Scientist: The target is Organiser of macrodomain of Terminus of chromosome, from a Gammaproteobacteria bacterium.

Target sequence: MTIEKITMADQFYATQWLHVMLNKDDWLSSQIDQVVKARDEFKKICLANTPDRLNDFCKTWLSPTQWAELDKTITAARERRKSTAEQDEHHAGVNLTHRAKFILERLSKQYDCSISDVIEQHLVDRVNCDLPSN

Starting minibinder: SQEELIKMIQKALKKLKRVIKGHPKKVARMMRLAKRLETESNEERIKLINQLIFIAQQLEDKNAEDEEVAQVLTLIYFLLGELKLEAEKAMQ

Structure prediction before any mutation:
């Protein structure tokens, strides 16, 4: 399935993907001058916050194969949003000591948020995992 | 420069606060993290940036249909990515 146009709803993830890929060595081009030029144009588009120019950028710089990779990423993001809306709640159970549960419940009340929010907001930077780079 | 990027991130977060509906604690946390960027080392900046990106992604997923919010989050994400690259470069 080929995207016809990056929409406003696609903008965040398209920018995220492009930022990562344009900064990979040898992904866009083996010619460093072209890579530098493309990065500068992308930066200008993002700073000007002009998503319509993002479509023109992709048509100018991406090969059909690279465009297909972007299309897959955008399609996956759209499907993830639909799946999240359809999955009302998905809970994973864990066994906690009473003391651990008390700590999480106390922090949940203190910050007026869910236990899941406590974990995600306060412990995420301690996780050594591959997250999308900027 | 990193200082210019930090100022731009802070400005964009103020706009986010004005346009987003809901999530006041997450926005407040983002503003506190962005303030800390001013005085931290490059290594610590990268950790703070990753936390900011994570919160931005959560907010985007919950507000994807709000075009104005999506635009502001996209700018914030780009600026955070640029700052991360500058901080990484400065550590080499």

All structures and binding outcomes here are computed predictions, not measurements.

The first design has I53D and F78L. Binder Ile53, in helix 3, makes no lasting target contact, while Phe78, in helix 4, nestles among target His19, Phe42, Lys43, Cys46 and Leu47. Would these edits make it a poorer binder?

Colleague: Yes, a far poorer one is predicted, with no reliable placement on the target. Leucine may underfill that largely hydrophobic pocket, or aspartate may destabilize helix 3. The starting binder remains our template.

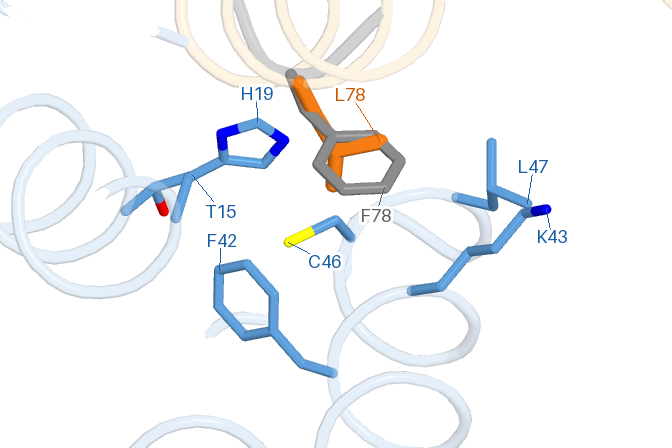
F78L overlaid on the earlier pose near target His19, Phe42 and Leu47, with the old side chain gray, the new one orange and target residues blue. These views use one predicted model apiece and draw its polar contacts as dashes; the text goes by what most predictions agree on, which may be fewer bonds.

Scientist: Next are I53T and G81T. Binder Gly81, in helix 4, only grazes target His19. What is the predicted consequence?

Colleague: Decline, a large one. Thr53 stays off the target. Thr81 meets target His19, as does binder Glu82, but binder Leu85 loses it. Threonine may sit poorly in these helices, though either edit could be responsible.

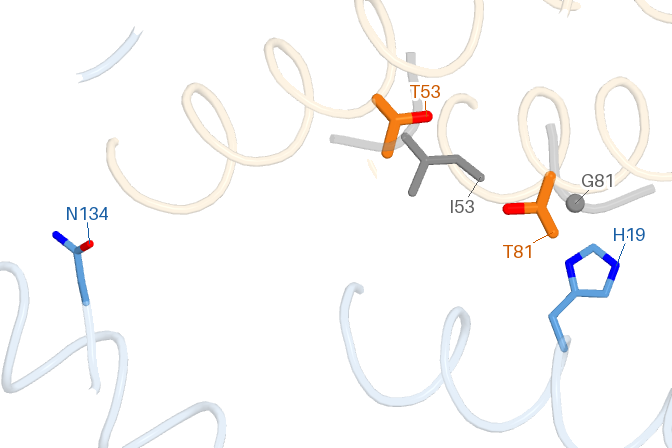
G81T and I53T, with target His19 and Asn134.

Scientist: Binder Leu80, in helix 4, has no regular contact with the target. Does L80H strengthen or weaken the complex?

Colleague: It weakens it greatly in the prediction, leaving no trustworthy pose. Target contacts don't explain this; perhaps the leucine supports the binder's own fold.

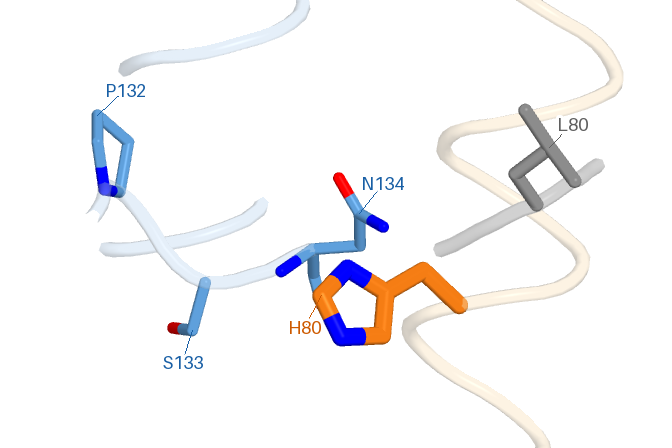
L80H overlaid on the earlier pose, with target Pro132, Ser133 and Asn134.

Scientist: Suppose Q71D and L75F were present. In binder helix 4, Gln71 rests against target Met8, and Leu75 brushes target Cys46 and Leu47. Would binding suffer?

Colleague: Yes, severely, by prediction, and the docking becomes uncertain. Aspartate could be repelled by nearby target Asp52, or phenylalanine could be too bulky.

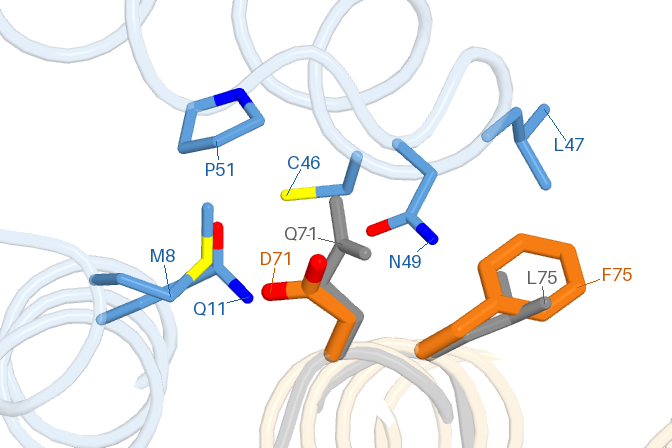
Q71D and L75F overlaid on the earlier pose, with target Met8, Cys46, Leu47 and Pro51.

Scientist: Now A70N with Q71K. Binder Ala70 lightly touches target Met8 and Gln11, next to Gln71's contact with Met8. A verdict on the effect?

Colleague: Improvement, the model says. Asn70 lies against target Met8 and hydrogen-bonds to its backbone, while Lys71 and binder Thr74 reach target Pro51. Lysine's long hydrocarbon stem plausibly suits the proline ring, but the edits can't be credited separately. This becomes the template.

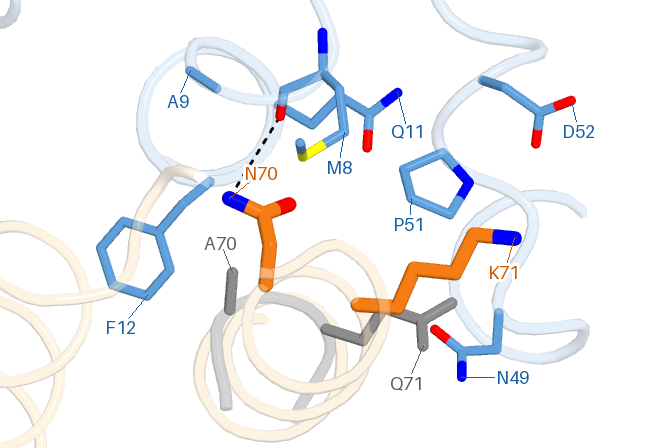
Q71K and A70N, with target Met8, Asn49, Pro51 and Asp52.

Scientist: Binder Gly81 still just skims target His19. Does G81L strengthen or weaken the complex?

Colleague: It is predicted to weaken it. Leu81 contacts target Gln16 and His19, and binder Arg29, Glu60 and Asp61 gain contacts, but binder Glu82 loses its salt bridge to target Lys43. In these surroundings, the added bulk may displace helix 4.

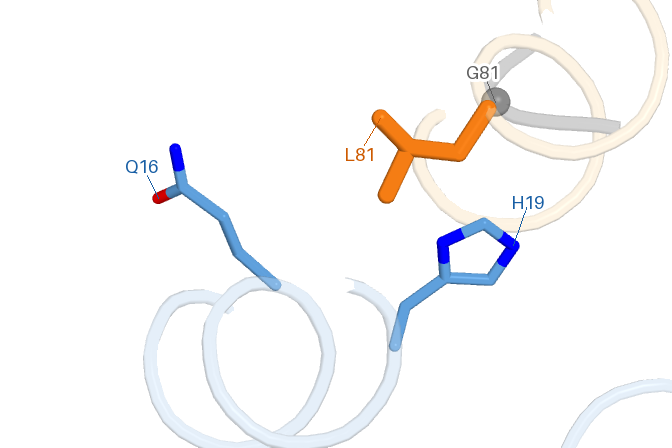
G81L, with target Gln16 and His19.

Scientist: Take K25M, E60R, E67R and E82D. Binder Lys25, in helix 2, touches target Asp112, and Glu60, in helix 3, touches target Phe12. In helix 4, Glu67 meets target Met8, and Glu82 bonds to target His19 and Lys43. Would binding be poorer?

Colleague: Yes, far poorer in the prediction, which finds no dependable pose. Arg60 may repel target Arg81, and Asp82 may fall short of its partners, but no single cause is isolated.

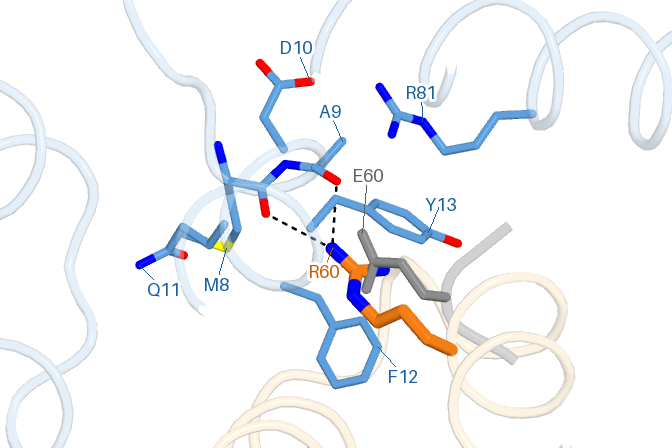
E60R, with target Phe12, Tyr13 and Arg81.

Scientist: Consider M8T, N50P, L75W and E82D. The binder's Met8, in helix 1, grazes target Leu47; its Asn50, in helix 3, grazes target Gln121; and its Leu75 grazes target Cys46, Leu47 and Asn49. Glu82 bonds as before. Your verdict?

Colleague: Decline, predicted to be steep, with no convincing complex. Proline could break helix 3, tryptophan could crowd the interface, and aspartate again shortens the reach at position 82.

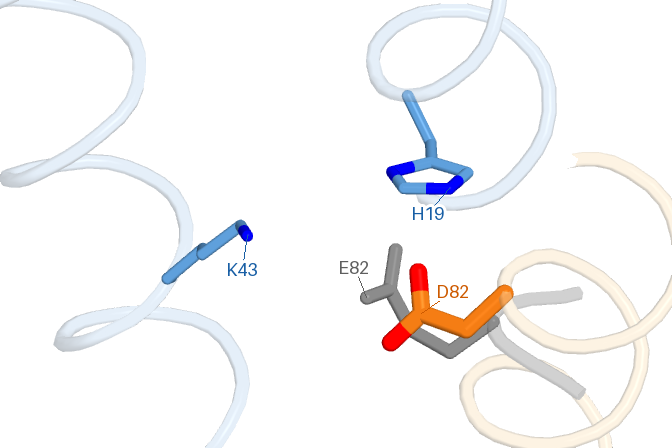
E82D, with target His19 and Lys43.

Scientist: Binder Gln57, in helix 3, leans on target Phe12, and Lys71 on target Pro51. Do Q57I and K71R strengthen or weaken the complex?

Colleague: They weaken the modelled complex. Ile57 keeps target Phe12. Arg71 keeps Pro51, adding a hydrogen bond to the backbone of target Asn49 and a salt bridge to target Asp52. Binder Glu60 also pairs with target Arg81. These gains leave the decline unexplained.

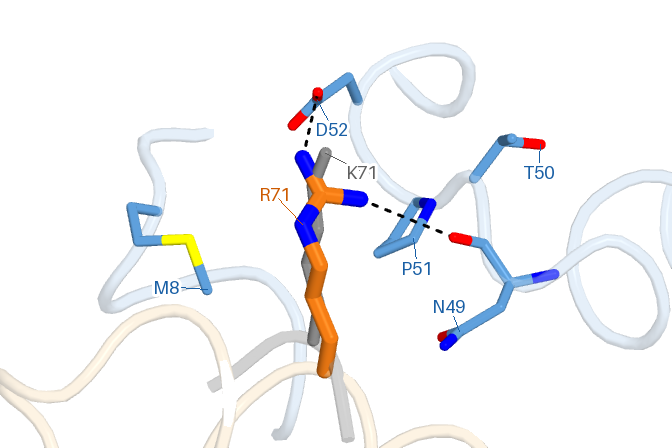
K71R, with target Asn49, Pro51 and Asp52.

Scientist: Suppose we had Q58N, E60H, F78Q and E82M. Binder Gln58, in helix 3, hydrogen-bonds to target Asp117. Glu60 touches target Phe12, Phe78 fills its pocket, and Glu82 holds target His19 and Lys43. A poorer binder?

Colleague: Yes, much poorer by prediction, and it cannot be placed reliably. Polar glutamine probably suits the pocket badly, and methionine cannot form a salt bridge, though the other edits may contribute.

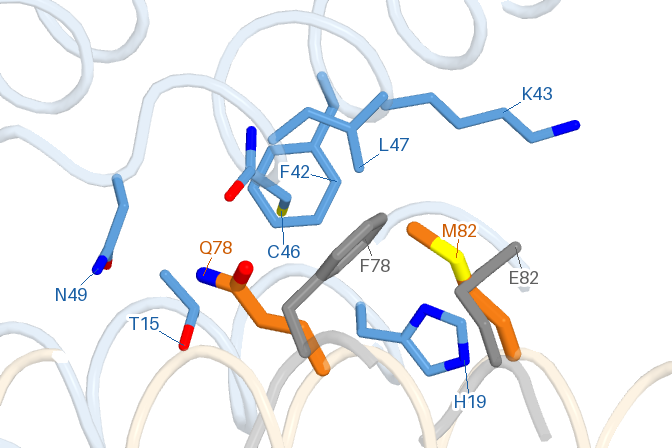
F78Q and E82M, with target His19, Phe42, Lys43 and Leu47.

Scientist: K71A alone shortens the binder side chain lying on target Pro51. The consequence?

Colleague: Decline, and a large one is computed. Ala71 loses hold of the target. Binder Thr74 trades target Pro51 for Asn49, and target Leu47 passes from binder Phe78 to Leu75. Lysine's reach therefore seems to help seat helix 4.

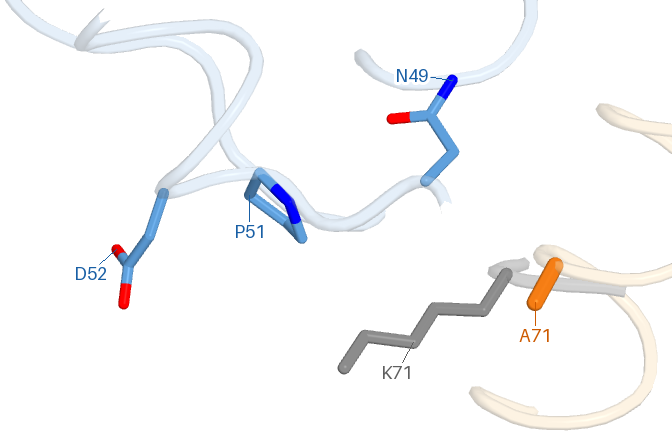
K71A, with target Asn49, Pro51 and Asp52.

Scientist: Binder Glu60 sits against target Phe12. Does E60T strengthen or weaken the complex?

Colleague: It strengthens the predicted complex. Thr60 touches both target Phe12 and Tyr13, and binder Asp61 settles against target Arg81, although binder Lys25 and Asn70 lose contacts. A compact, uncharged side chain probably fits better beside those aromatic rings. This is the new template.

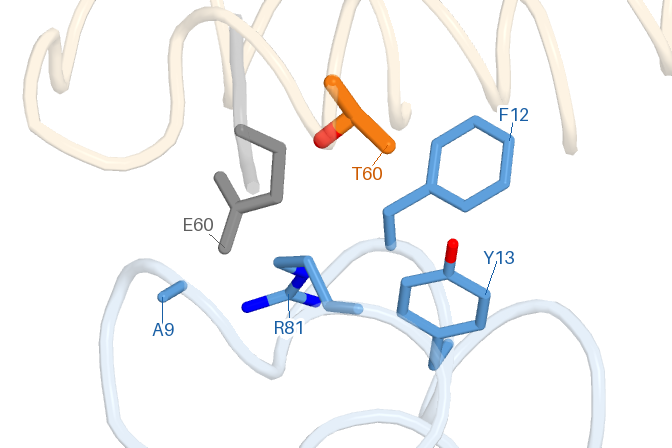
E60T, with target Phe12, Tyr13 and Arg81.

Scientist: Suppose G81L were made on this template, where binder Gly81 hardly reaches target His19. Would it bind more poorly?

Colleague: Yes, far more poorly, according to the model. Leu81 again meets target Gln16 and His19, while binder Tyr77 loses target Thr15 and hydrogen-bonds to Gln16. One helical turn apart, leucine and tyrosine may compete for room.

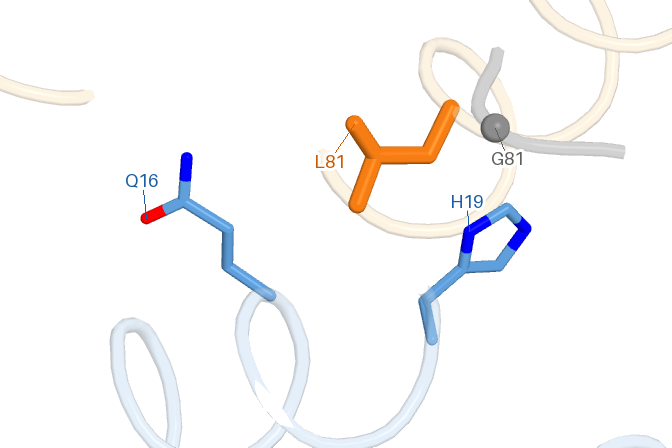
G81L, with target Gln16 and His19.

Scientist: Binder Ala64, in the loop before helix 4, brushes target Met8, Ala9 and Arg81. A verdict on the effect of A64P?

Colleague: None, or about none, is predicted. Pro64 rests on target Arg81, and binder Lys25, Lys26 and Phe54 add contacts around target Asp112 and Asp117. The loop apparently tolerates proline, but the template stays.

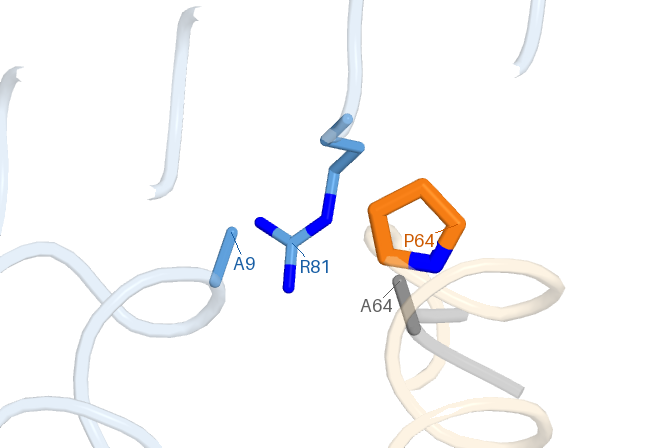
A64P, with target Ala9 and Arg81.

Scientist: Next come R32K, E65D, Y77G and G81L. Binder Arg32, in helix 2, lies off the interface, and loop residue Glu65 grazes target Met8. Tyr77 covers target Phe12, Thr15 and Gln16, and Gly81 skims target His19. Do they strengthen or weaken the complex?

Colleague: They strengthen it in the prediction. Lys32 and Asp65 behave like their predecessors. Gly77's backbone hydrogen-bonds to target Gln16, and Leu81 lies against Gln16 and His19, though binder Leu73 loses target Phe12. Since G81L alone was unfavorable, removing the tyrosine plausibly makes room for leucine, but that pairing isn't isolated. All four edits enter the template.

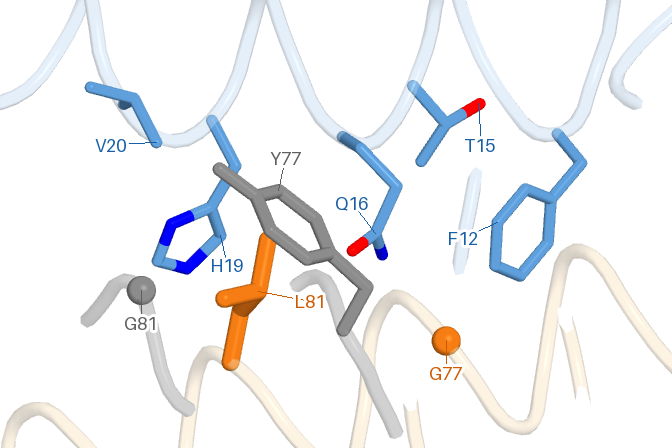
Y77G and G81L, with target Phe12, Thr15, Gln16 and His19.

Scientist: Binder Ala56, in helix 3, touches target Phe12, and Glu67 touches target Met8. With A56R and E67V, would binding be poorer?

Colleague: Yes, a far poorer binder is predicted, with no credible pose. Arginine may be too large beside target Phe12, or valine may unsettle the start of helix 4.

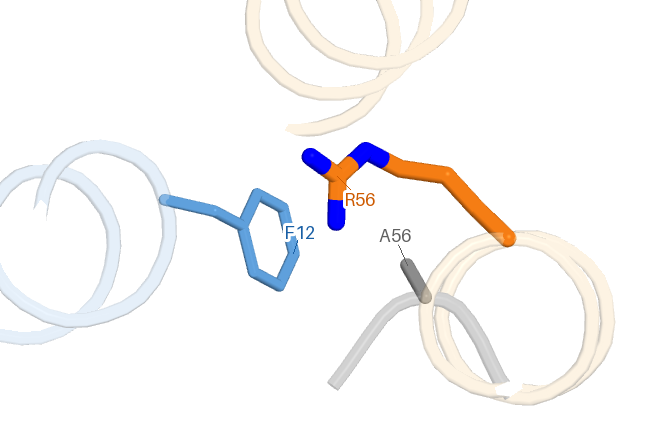
A56R, with target Phe12.

Scientist: Binder Lys25 lies against target Asp112. How would you sum up the effect of K25N?

Colleague: Essentially none in the model. Asn25 only grazes target Asp112, binder Lys26 loses its salt bridge to target Asp117, and binder Phe54 leaves target Glu120. These contacts seem peripheral. The template is unchanged.

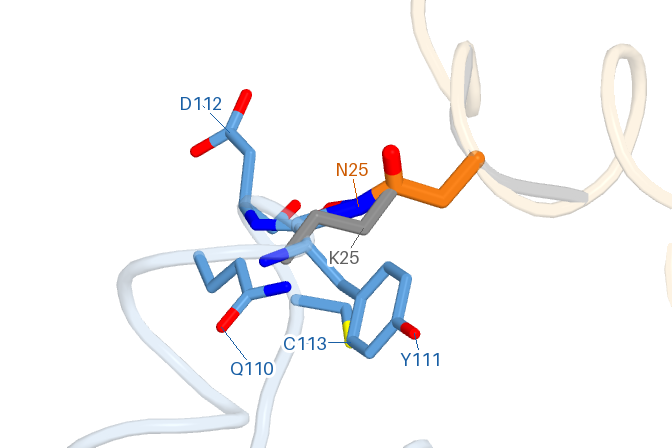
K25N, with the old binder overlaid on the new pose near target Tyr111 and Asp112.

Scientist: Binder Phe78 fills its pocket, which now includes target Thr15, and Glu82 bonds to target His19 and Lys43. Do F78M and E82Q strengthen or weaken the complex?

Colleague: They are predicted to weaken it greatly. Met78 no longer reaches target Lys43 or Leu47. Gln82 keeps the hydrogen bond to target His19 but not the salt bridge. Binder Lys71 also loses target Pro51, and Thr74 loses target Phe12. Losing the ring, the charge or both probably loosens helix 4.

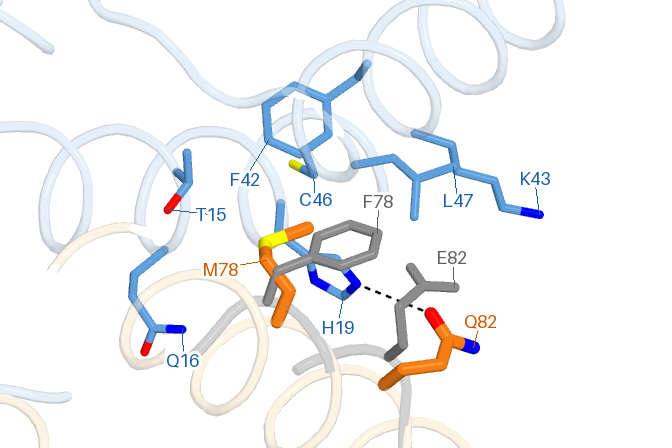
F78M and E82Q, with target His19, Phe42, Lys43 and Leu47.

Scientist: Suppose I55T, D66E, K71S and T74Y were present. Binder Ile55, in helix 3, grazes target Gln121, and loop residue Asp66 grazes target Met8. Lys71 meets target Asn49 and Pro51. Thr74 hydrogen-bonds to the backbone of target Phe12, amid Thr15 and Pro51. A poorer binder?

Colleague: Yes, far poorer by prediction, with its placement uncertain. Tyrosine probably overfills threonine's snug site, and serine, like alanine, lacks lysine's reach, though the blame can't be divided.

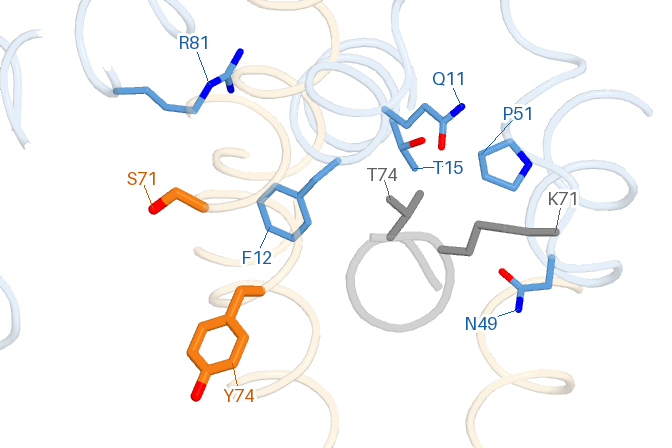
T74Y and K71S overlaid on the earlier pose, with target Phe12, Thr15, Asn49 and Pro51.

Scientist: Which design is best overall?

Colleague: The template carrying R32K, E60T, E65D, A70N, Q71K, Y77G and G81L. It is predicted to bind far better than the start, with a confidently modelled interface.

Its sequence: SQEELIKMIQKALKKLKRVIKGHPKKVARMMKLAKRLETESNEERIKLINQLIFIAQQLTDKNADDEEVNKVLTLIGFLLLELKLEAEKAMQ

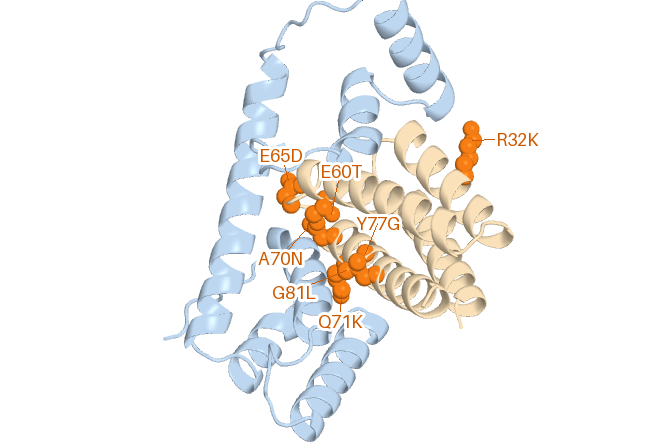
The whole final complex, with the target pale blue, the binder pale orange and side chains that differ from the start as orange spheres.

Scientist: What does this target want from a binder?

Colleague: The predictions favor an interface carried by binder helix 4. That means a long lysine at 71 against target Pro51, a small hydrogen-bonding threonine at 74, aromatic Phe78 in the pocket around target Phe42, and Glu82 reaching target His19 and Lys43. Support for the last three comes from contacts and combined edits. Leu81 is favored in the design with glycine at 77, but not beside tyrosine. In helix 3, compact Thr60 suits target Phe12 and Tyr13, while binder positions 25 and 64 appear more tolerant.

The predictions discourage shortening Lys71 or putting histidine at 80. Less directly, they warn against bulk at binder positions 56, 74 and 75, and polar replacements for Ile53. Extra contacts alone are no assurance of better predicted binding.